Scientist: This site on tagatose 1,6-diphosphate aldolase 2 mixes exposed backbone, charged side chains and nonpolar patches. How does a binder make up for the water it displaces from such a surface?

The target sequence is: MNELTTLERRGMATISTEGGNMLIVAGDQRNGMKAVMKDAVDGPGSITVEQLAEAKADLVRYLGNHAPAILLDPEVALPKIVDDGVLSRNTALVVGMDASGFEETEGLRYTRFVDGVTPRVVRDLGGDVAKMLFYMRPEQQGVDSRVAEEIRDLVKACSAEGLLLIVEILTYQLEGESDEDYKAGFGKIIADSTRISVECGAKVLKLPYPGSAEACAAVTEAAQGVPWAVLSAGVDHETFIEQVRIAVANGARGAMAGRSLWKDSMAVSAETREDLLTNRALPRLRELNEAVDA

The starting minibinder, 83 residues long, is: SIREAVEVAKGDPEFYALFLVKLFDHLYEENGGDEEAARSIYTNPSKITDEDIRKAFQLLADSDDDDYNNDDFRRKAKKILDR

Backbone model:
């Protein structure tokens, strides 16, 4: 049983609705956000770091500030969004520690840390909570694996700074694995990865939708009381709402959504961003809040 | 050819948008972080080499996203590189 310290309990509360369920708007995408920004003159490759930072600020201003928490990256978004006073005092800041891309070693994926971003740096950036992505294939990666050691070490390092760590698990198809086998095994992969992560000390999880009500219940059982939130993986809003309702009915303790909320609401023009975030994405966030607390 | 793969990719706007972002990232790194130099190449198709295109698809095949893991796009990029 991985218990929260007092300060970590405060972190958990700050990312949660009044109903006690996690609700986080994810805005830590770098190139993925550029790719969905409308009306770039020479296509999305032409979008500058400054334009991306301005778009992230508006995401916080018009959407994130209406949720319990916003997840931001330390490369483009921070410290600027904090220093400019954009972030509401009522919205918790989650800082993502993972860099884009992955290392592939002997057919297994290992995520990368943003250089120089430690738990202390997360606190110094104003982070209330941290998030780190780990890729897992649990049949090849048990409790003695490299990824298990990375989880244990980071959980300990974050706890030493009073910083709650959201452990995000993603999985992937192995080279030589058929599409059918991967799809059929997906729920088990997520449940087994959950079990290993909890054994490694994880205190909060961010997980893909396991695939069914039964698969969600299996994940909750594997979590042994550790709360987990379902991530959107960029599915459309209506699909994600259905997934959240199923997950929460089967033990999930929240949702974390990025592109499912805002992928059609980002643009180079500030006027367009304000309109679409306010009039399209924000109603979606309110529906997601209802689904999470249903 | 790799150039034919780009033309096919244009039929999937979301995939093509990610390819263009990765192409710029590659050009940026290849030019030592000189944004103006990278943009000059990016906006001039005759300056983009087959290797630049392959590197962009490789970056796409390696992509991750905190709340978006579209293995379909990653697999599509890998299939292109294997041809």
């Amino acid at each position: 049983m991985n218990e929260l310290t007092t300060l970590e309990r405060r972190g958990m509360a700050t990312i949660s609705t009044e109903g006690g369920n996690m609700l986080i708007v994810a805005g830590d995408q770098r190139n993925g956000m550029k790719a969905v920004m409308k009306d770039a003159v020479d296509g999305p490759g032409s979008i500058t770091v400054e334009q991306l930072a301005e778009a992230k600020a508006d995401l916080v201003r018009y959407l994130g500030n209406h949720a319990p928490a916003i997840l931001l990256d330390p490369e483009v978004a921070l410290p600027k969004i904090v220093d400019d006073g954009v972030l509401s005092r009522n919205t918790a800041l989650v800082v993502g520690m993972d860099a884009s891309g992955f290392e592939e070693t002997e057919g297994l994926r290992y995520t990368r840390f943003v250089d120089g971003v430690t738990p202390r740096v997360v606190r110094d950036l104003g982070g209330d909570v941290a998030k780190m992505l780990f890729y897992m294939r649990p049949e090849q990666q048990g409790v003695d694996s490299r990824v298990a050691e990375e989880i244990r070490d980071l959980v300990k390092a974050c706890s030493a700074e009073g910083l709650l760590l959201i452990v995000e698990i993603l999985t992937y198809q192995l080279e030589g694995e058929s599409d059918e086998d991967y799809k059929a095994g997906f729920g088990k992969i997520i449940a087994d990865s959950t079990r290993i992560s909890v054994e490694c000390g994880a205190k909060v999880l961010k997980l893909p939708y396991p695939g069914s009500a039964e698969a969600c219940a299996a994940v909750t059982e594997a979590a042994q009381g550790v709360p987990w939130a379902v991530l959107s993986a960029g599915v459309d809003h209506e699909t994600f709402i259905e997934q959240v309702r199923i997950a929460v009915a089967n033990g999930a303790r929240g949702a974390m959504a990025g592109r499912s909320l805002w992928k059609d609401s980002m643009a180079v023009s500030a006027e367009t961003r304000e309109d679409l975030l306010t009039n399209r994405a924000l109603p979606r966030l309110r529906e997601l809040n209802e689904a999470v607390d249903a | 050819s790799i150039r034919e793969a780009v033309e096919v990719a244009k039929g999937d706007p979301e995939f093509y948008a990610l390819f263009l972002v990765k192409l710029f990232d590659h050009l940026y790194e290849e030019n030592g972080g000189d944004e103006e130099a990278a943009r000059s190449i990016y906006t001039n198709p005759s300056k983009i080499t087959d290797e630049d295109i392959r590197k962009a698809f490789q970056l796409l095949a390696d992509s991750d996203d905190d709340d978006y893991n579209n293995d379909d796009f990653r697999r599509k990029a890998k299939k292109i590189l294997d041809r």

Colleague: We can take that change by change. All structures and shifts in binding here are computed, not measured.

Scientist: The first step puts alanine in place of binder Asp64, which grazes target Ser100, Gly101 and Tyr135, and glutamate in place of binder Asn69, which rests on target Leu170. Does binding go down?

Colleague: No, it is predicted to go up, so both changes stay. Ala64 makes only light contact, while Glu69 lies against target Ala233. These contacts don't clearly explain the gain.

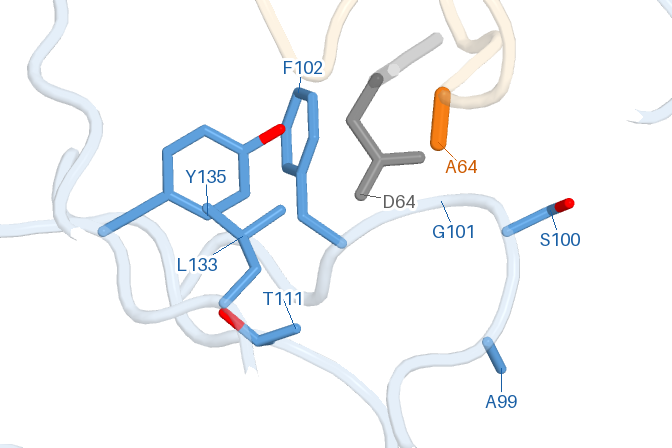
Alanine (orange) in place of binder Asp64 (gray), with target Ser100, Gly101 and Phe102 in blue. Dashes in these pictures mark polar contacts in a single prediction; the text counts only contacts that most of the models share.

Scientist: Binder Tyr42 hydrogen-bonds to the target backbone at Asp42 and Gly45, and binder Asp66 brushes target Asn31 and Gly32. How do histidine in place of Tyr42 and serine in place of Asp66 look?

Colleague: Poor; predicted binding deteriorates sharply. Both new residues hardly reach the target, and binder Arg39 loses its bond to target Ser46. Histidine may be too short to stand in for tyrosine.

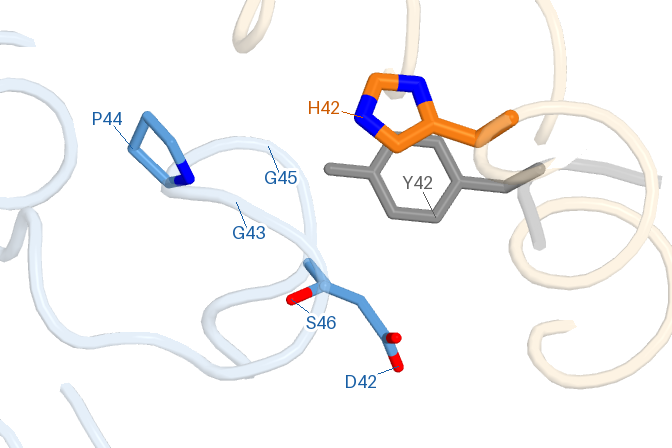
Histidine in place of binder Tyr42, with target Asp42, Gly45 and Ser46.

Scientist: Asparagine in place of Ala17, which sits against target Ala35, and methionine in place of Lys22, which skims target Asn31: keep or toss?

Colleague: Keep; modelled binding improves. Asn17 hydrogen-bonds to the backbone of target Ala35 and reaches target Pro44, while Met22 stays peripheral. Binder Asp66 also gains a bond to target Gly101. Satisfying exposed backbone plausibly helps.

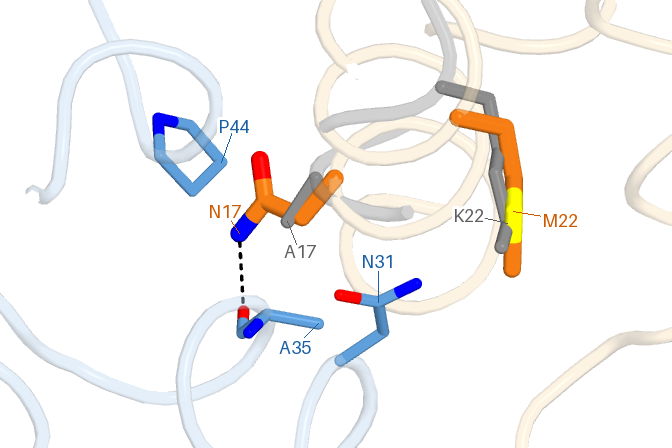
Asparagine in place of binder Ala17 and methionine in place of Lys22, with target Asn31, Ala35 and Pro44.

Scientist: Binder Glu14 forms a salt bridge with target Arg259, and binder Leu18 touches target Asn31 and Ala35. Do aspartate in place of Glu14 and isoleucine in place of Leu18 improve on the best design so far?

Colleague: No, predicted binding declines. Ile18 keeps the same partners, but Asp14 loses the bridge, probably because it is one carbon shorter.

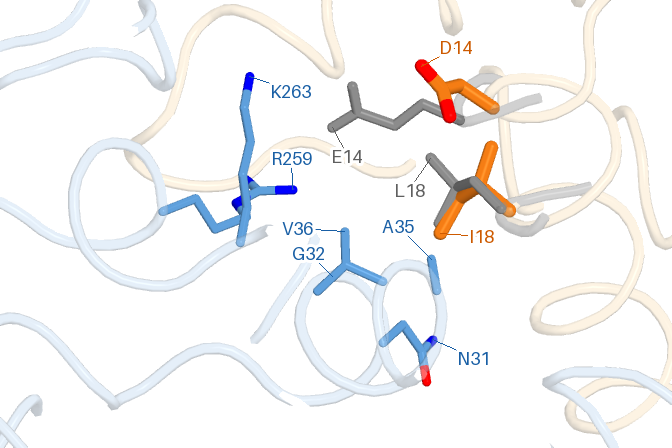
Isoleucine in place of binder Leu18 and aspartate in place of Glu14, with target Asn31, Ala35 and Arg259.

Scientist: Take aspartate in place of Asn17, which bonds to target Ala35, and lysine in place of Arg74, which lies on target Phe102 near Arg109 and bonds to target Tyr135. Does binding drop?

Colleague: Yes, it is predicted to drop. Asp17 pairs with target Lys38 instead, Lys74 keeps only target Phe102, and the binder shifts position. The new charge pairing may not repay the lost hydrogen bonds.

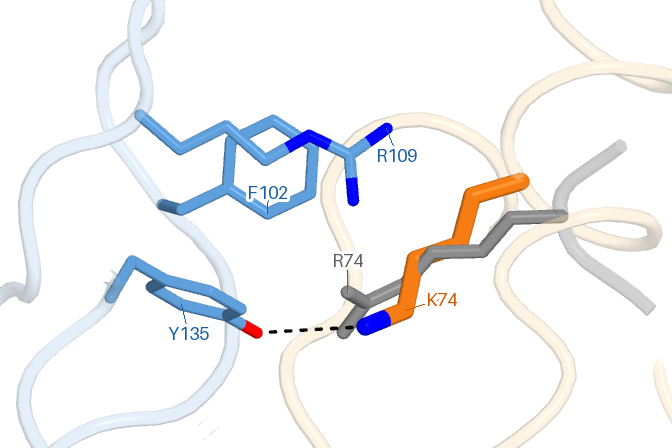
Lysine in place of binder Arg74, with target Phe102, Arg109 and Tyr135.

Scientist: Binder Tyr42 holds target Asp42 and Gly45, while binder Glu69 now pairs with target Lys206 and touches target Leu170, Leu231 and Ala233. How about tryptophan in place of Tyr42 and alanine in place of Glu69?

Colleague: Poor; computed binding weakens. Trp42 bonds to target Asp42 but lets go of Gly45, Ala69 has no lasting contact, and binder Asn17 disengages. Either change could be responsible.

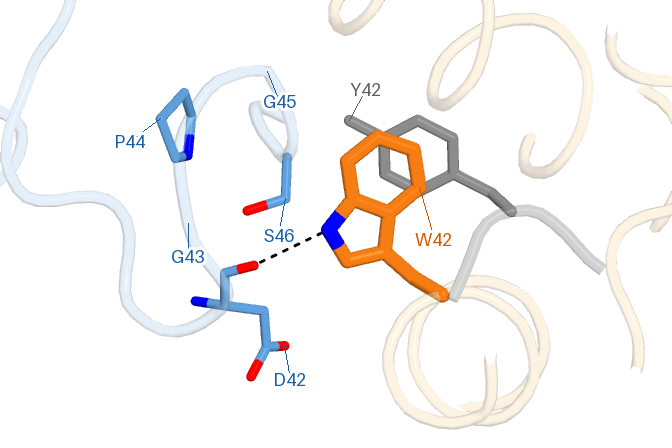
Tryptophan in place of binder Tyr42, with target Asp42, Gly45 and Ser46.

Scientist: Aspartate in place of Ser63, which grazes target Gly101, and asparagine in place of Asp66, which bonds to that glycine's backbone and touches target Leu133: keep or toss?

Colleague: Keep; predicted binding improves. Asp63 makes only glancing contact, but Asn66 hydrogen-bonds to target Tyr135 and the backbone of target Ala99 and Gly101. An amide donates hydrogen bonds as well as accepting them, which may suit this loop better than a carboxylate.

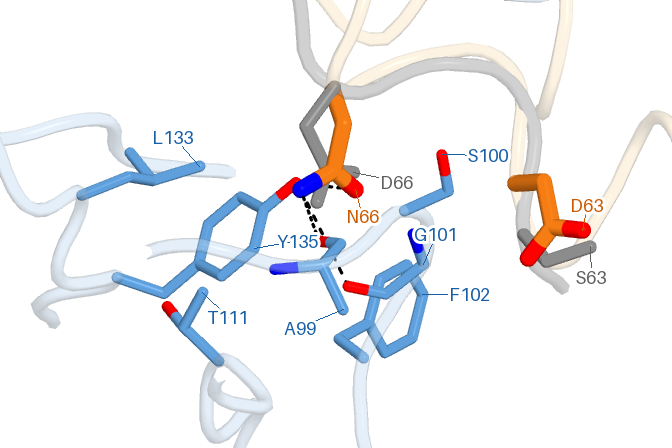
Asparagine in place of binder Asp66 and aspartate in place of Ser63, with target Ala99, Gly101 and Tyr135.

Scientist: Binder Phe24 rests on target Gly45, and binder Arg74 on target Phe102 and Arg109. Do tryptophan in place of Phe24 and asparagine in place of Arg74 beat the best design so far?

Colleague: No, modelled binding declines steeply. Trp24 adds contact with target Ser46, but Asn74 scarcely reaches the target, and binder Arg39 and Asn66 lose their bonds to its backbone. Extra bulk at one spot or lost reach at the other may unseat the binder.

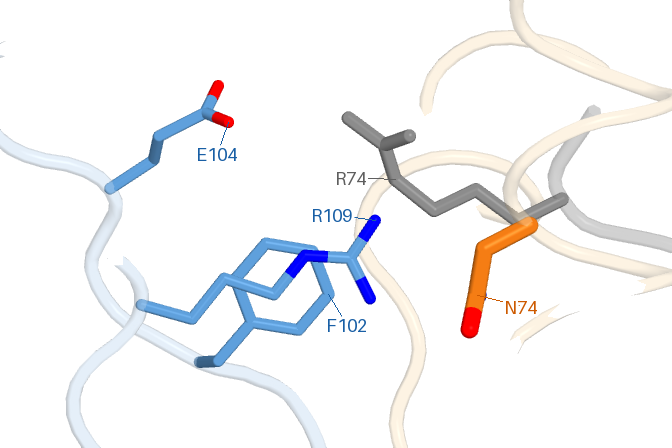
Asparagine in place of binder Arg74, with target Phe102, Glu104 and Arg109.

Scientist: With glutamate in place of Asp63, which skims target Ser100, Gly101 and Arg112, and aspartate in place of Glu69, the partner of target Lys206, does binding fall?

Colleague: Yes, it is expected to fall. Glu63 finds no stable partner, and Asp69 retains only target Leu170. The shorter acid probably cannot span the salt bridge.

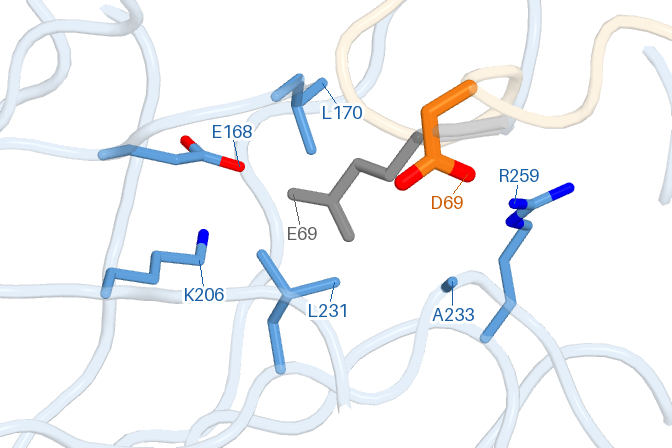
Aspartate in place of binder Glu69, with target Leu170, Lys206 and Ala233.

Scientist: Binder Leu18 and Val21 both touch target Asn31 and Ala35, and the valine also meets target Lys34 and Pro44. How does tyrosine in place of each look?

Colleague: Poor; predicted binding is far weaker. Both tyrosines keep those partners, and Tyr18 adds a bond to the backbone of target Gly32, but binder Asn17 loses its hold. The rings may prop the helix away from the surface.

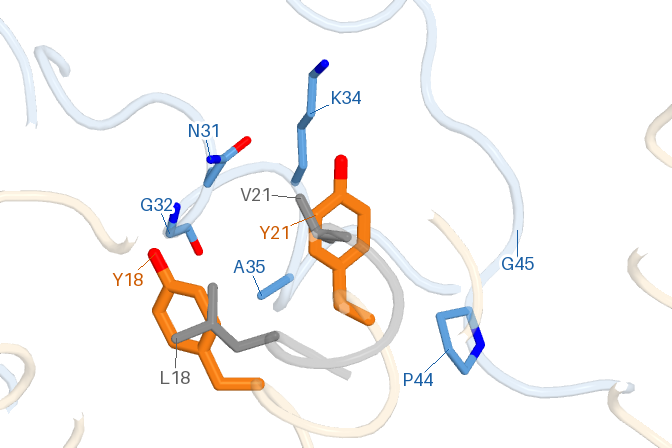
Tyrosine in place of binder Val21 and Leu18, with target Asn31, Gly32, Ala35 and Pro44.

Scientist: Phenylalanine in place of Tyr68, which contacts target Gly32 and Arg259, and in place of Lys78, which has no regular partner: keep or toss?

Colleague: Toss; computed binding worsens greatly. Phe68 makes the same contacts and Phe78 stays unengaged, so the contacts leave this unexplained.

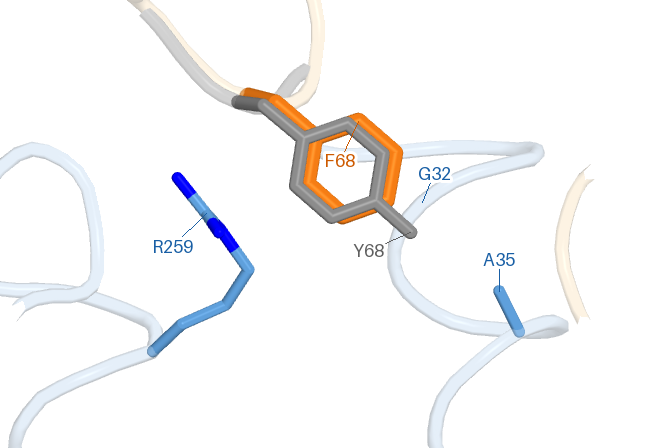
Phenylalanine in place of binder Tyr68, with target Gly32, Ala35 and Arg259.

Scientist: Consider glutamine in place of Glu35, which brushes target Thr48, and tyrosine in place of Asp62, which brushes target Gly101 and Phe102. Is that better than the best design so far?

Colleague: Yes, predicted binding improves, and both carry forward. Gln35 stays marginal. Tyr62 lies against target Phe102 and Glu104, with a backbone-to-backbone hydrogen bond to the former. That may drive the gain, though binder Arg39 also switches to a salt bridge with target Asp42.

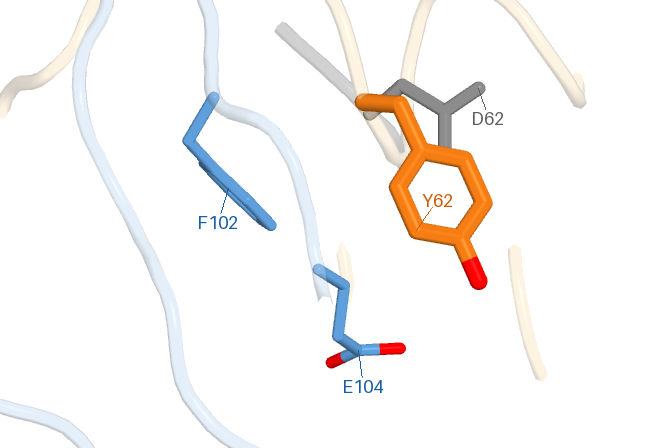
Tyrosine in place of binder Asp62, with target Phe102 and Glu104.

Scientist: Does binding go down with valine in place of that Tyr62 and aspartate in place of Asn66, which bonds to target Ala99, Gly101 and Tyr135?

Colleague: Yes, modelled binding goes down. Val62 keeps the backbone bond but loses target Glu104. Asp66 loses target Ala99 and sits near target Asp98, so repulsion and a missing donor are plausible causes.

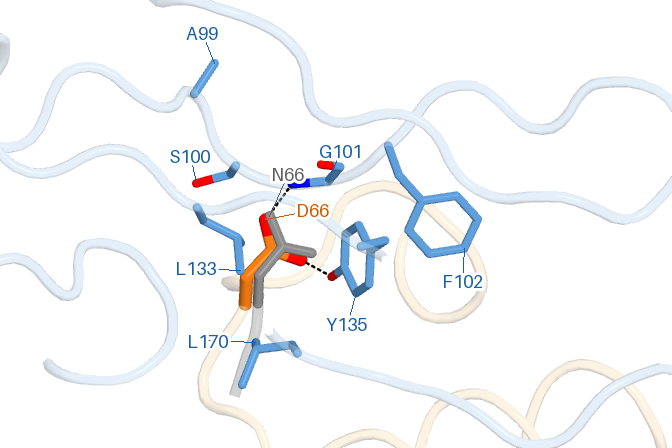
Aspartate in place of binder Asn66, with target Ala99, Gly101 and Tyr135.

Scientist: Binder Met22 now rests on target Asn31, and binder Asp71 pairs with target Arg109. How do serine in place of Met22 and tyrosine in place of Asp71 look?

Colleague: Poor; predicted binding deteriorates. Neither new residue holds the target, and the backbone of binder Asp63 and Asp65 releases target Asn31. Losing the salt bridge or the methionine's packing could account for it.

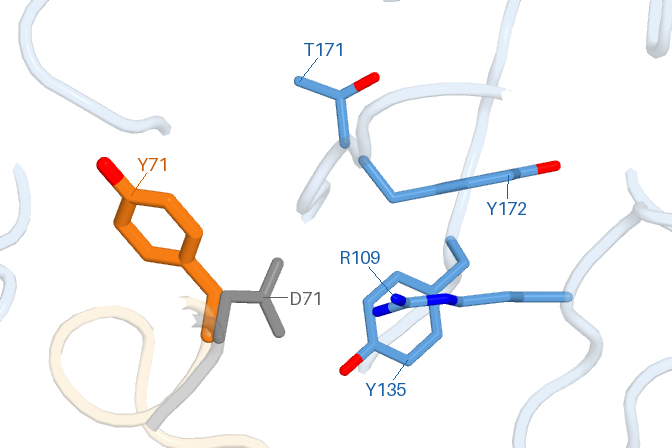
Tyrosine in place of binder Asp71, with target Arg109, Tyr135 and Thr171.

Scientist: Serine in place of Asn17, now simply lying against target Ala35 and Pro44, and arginine in place of Tyr62, which covers target Phe102 and Glu104: keep or toss?

Colleague: Either; predicted binding is about level, so the best design so far stands. Ser17 still touches target Ala35, and Arg62 keeps just the backbone bond to target Phe102. That suggests the ring is dispensable.

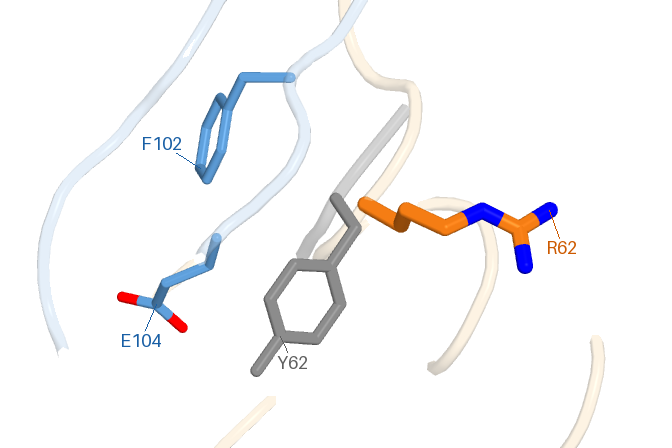
Arginine in place of binder Tyr62, with target Phe102 and Glu104.

Scientist: Binder Asp65 hydrogen-bonds to target Ser100 and the backbone of target Arg30, Asn31 and Gly32. Does leucine in place of Asp65, with methionine in place of Asp71, the partner of target Arg109, improve binding?

Colleague: No, computed binding declines greatly. Leu65 stays in contact but forms none of those bonds, and Met71 loses the bridge. Aspartate probably caps the start of a target helix, accepting hydrogen bonds from its free NH groups as leucine's side chain cannot. Both losses may contribute.

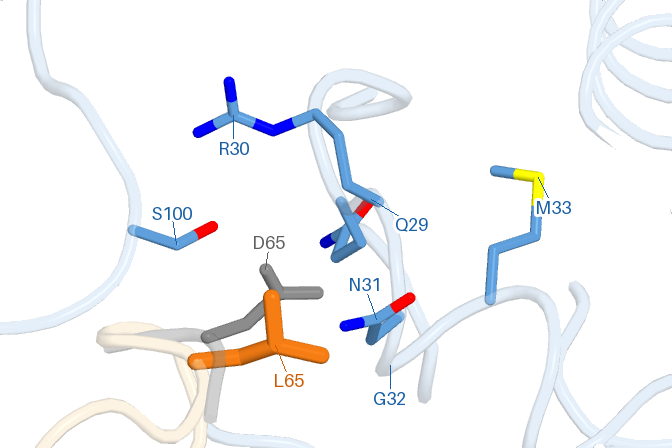
Leucine in place of binder Asp65, with target Arg30, Asn31, Gly32 and Ser100.

Scientist: With valine in place of Gln35, which grazes target Ser46 and Thr48, and serine in place of Asp67, which forms a salt bridge with target Arg259, does binding drop?

Colleague: No, it is predicted to stay about level, and neither change is adopted. Val35 makes no lasting contact, while Ser67 hydrogen-bonds to target Arg259, perhaps making up for the bridge.

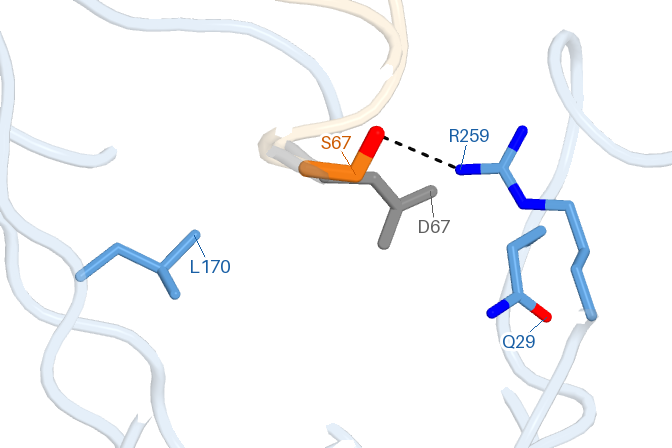
Serine in place of binder Asp67, with target Gln29, Leu170 and Arg259.

Scientist: Which design comes out best overall?

Colleague: The one carrying Asn17, Met22, Gln35, Tyr62, Asp63, Ala64, Asn66 and Glu69. It is predicted to bind far better than the start, with a confidently modelled interface.

Its sequence is: SIREAVEVAKGDPEFYNLFLVMLFDHLYEENGGDQEAARSIYTNPSKITDEDIRKAFQLLAYDADNDYENDDFRRKAKKILDR

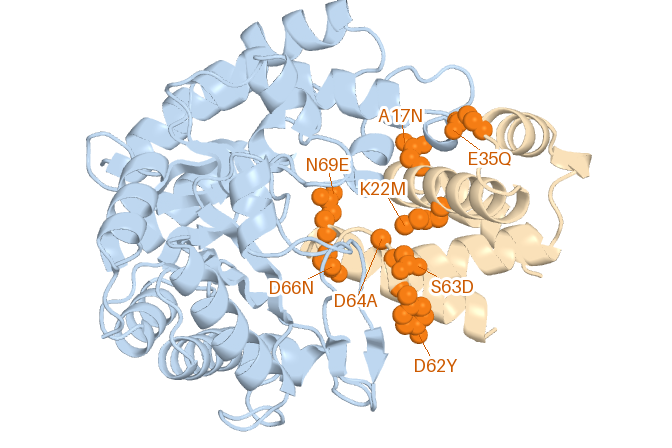
The final complex, with the target pale blue, the binder pale orange and side chains that differ from the start as orange spheres.

Scientist: So what does this target want from a binder?

Colleague: The predictions favor polar groups that satisfy its exposed backbone: binder Asp65 at target Arg30 to Gly32, a neutral amide at binder 66 for target Ala99 and Gly101, and binder Tyr42 across target Asp42 and Gly45. Binder position 62 bonds through its own backbone, and either tyrosine or arginine serves.

They also favor acids that reach the target's basic residues, with binder Glu69 ending up beside target Arg259 and Lys263, and binder Asp71 beside target Arg109. For packing, they favor compact nonpolar side chains at binder 18 and 21, binder Phe24 on target Gly45, the long binder Arg74 on target Phe102, and binder Tyr68, which finishes among target Leu170, Phe186 and Pro208. Binder positions 35 and 67 look more tolerant.

Because the changes come in pairs, each single preference is an inference. Still, the predictions argue against larger rings at binder 18, 21 and 24, shorter side chains at 14, 69 and 74, negative charge at 17 or 66, and hydrophobic replacements for the acids at 65 and 71.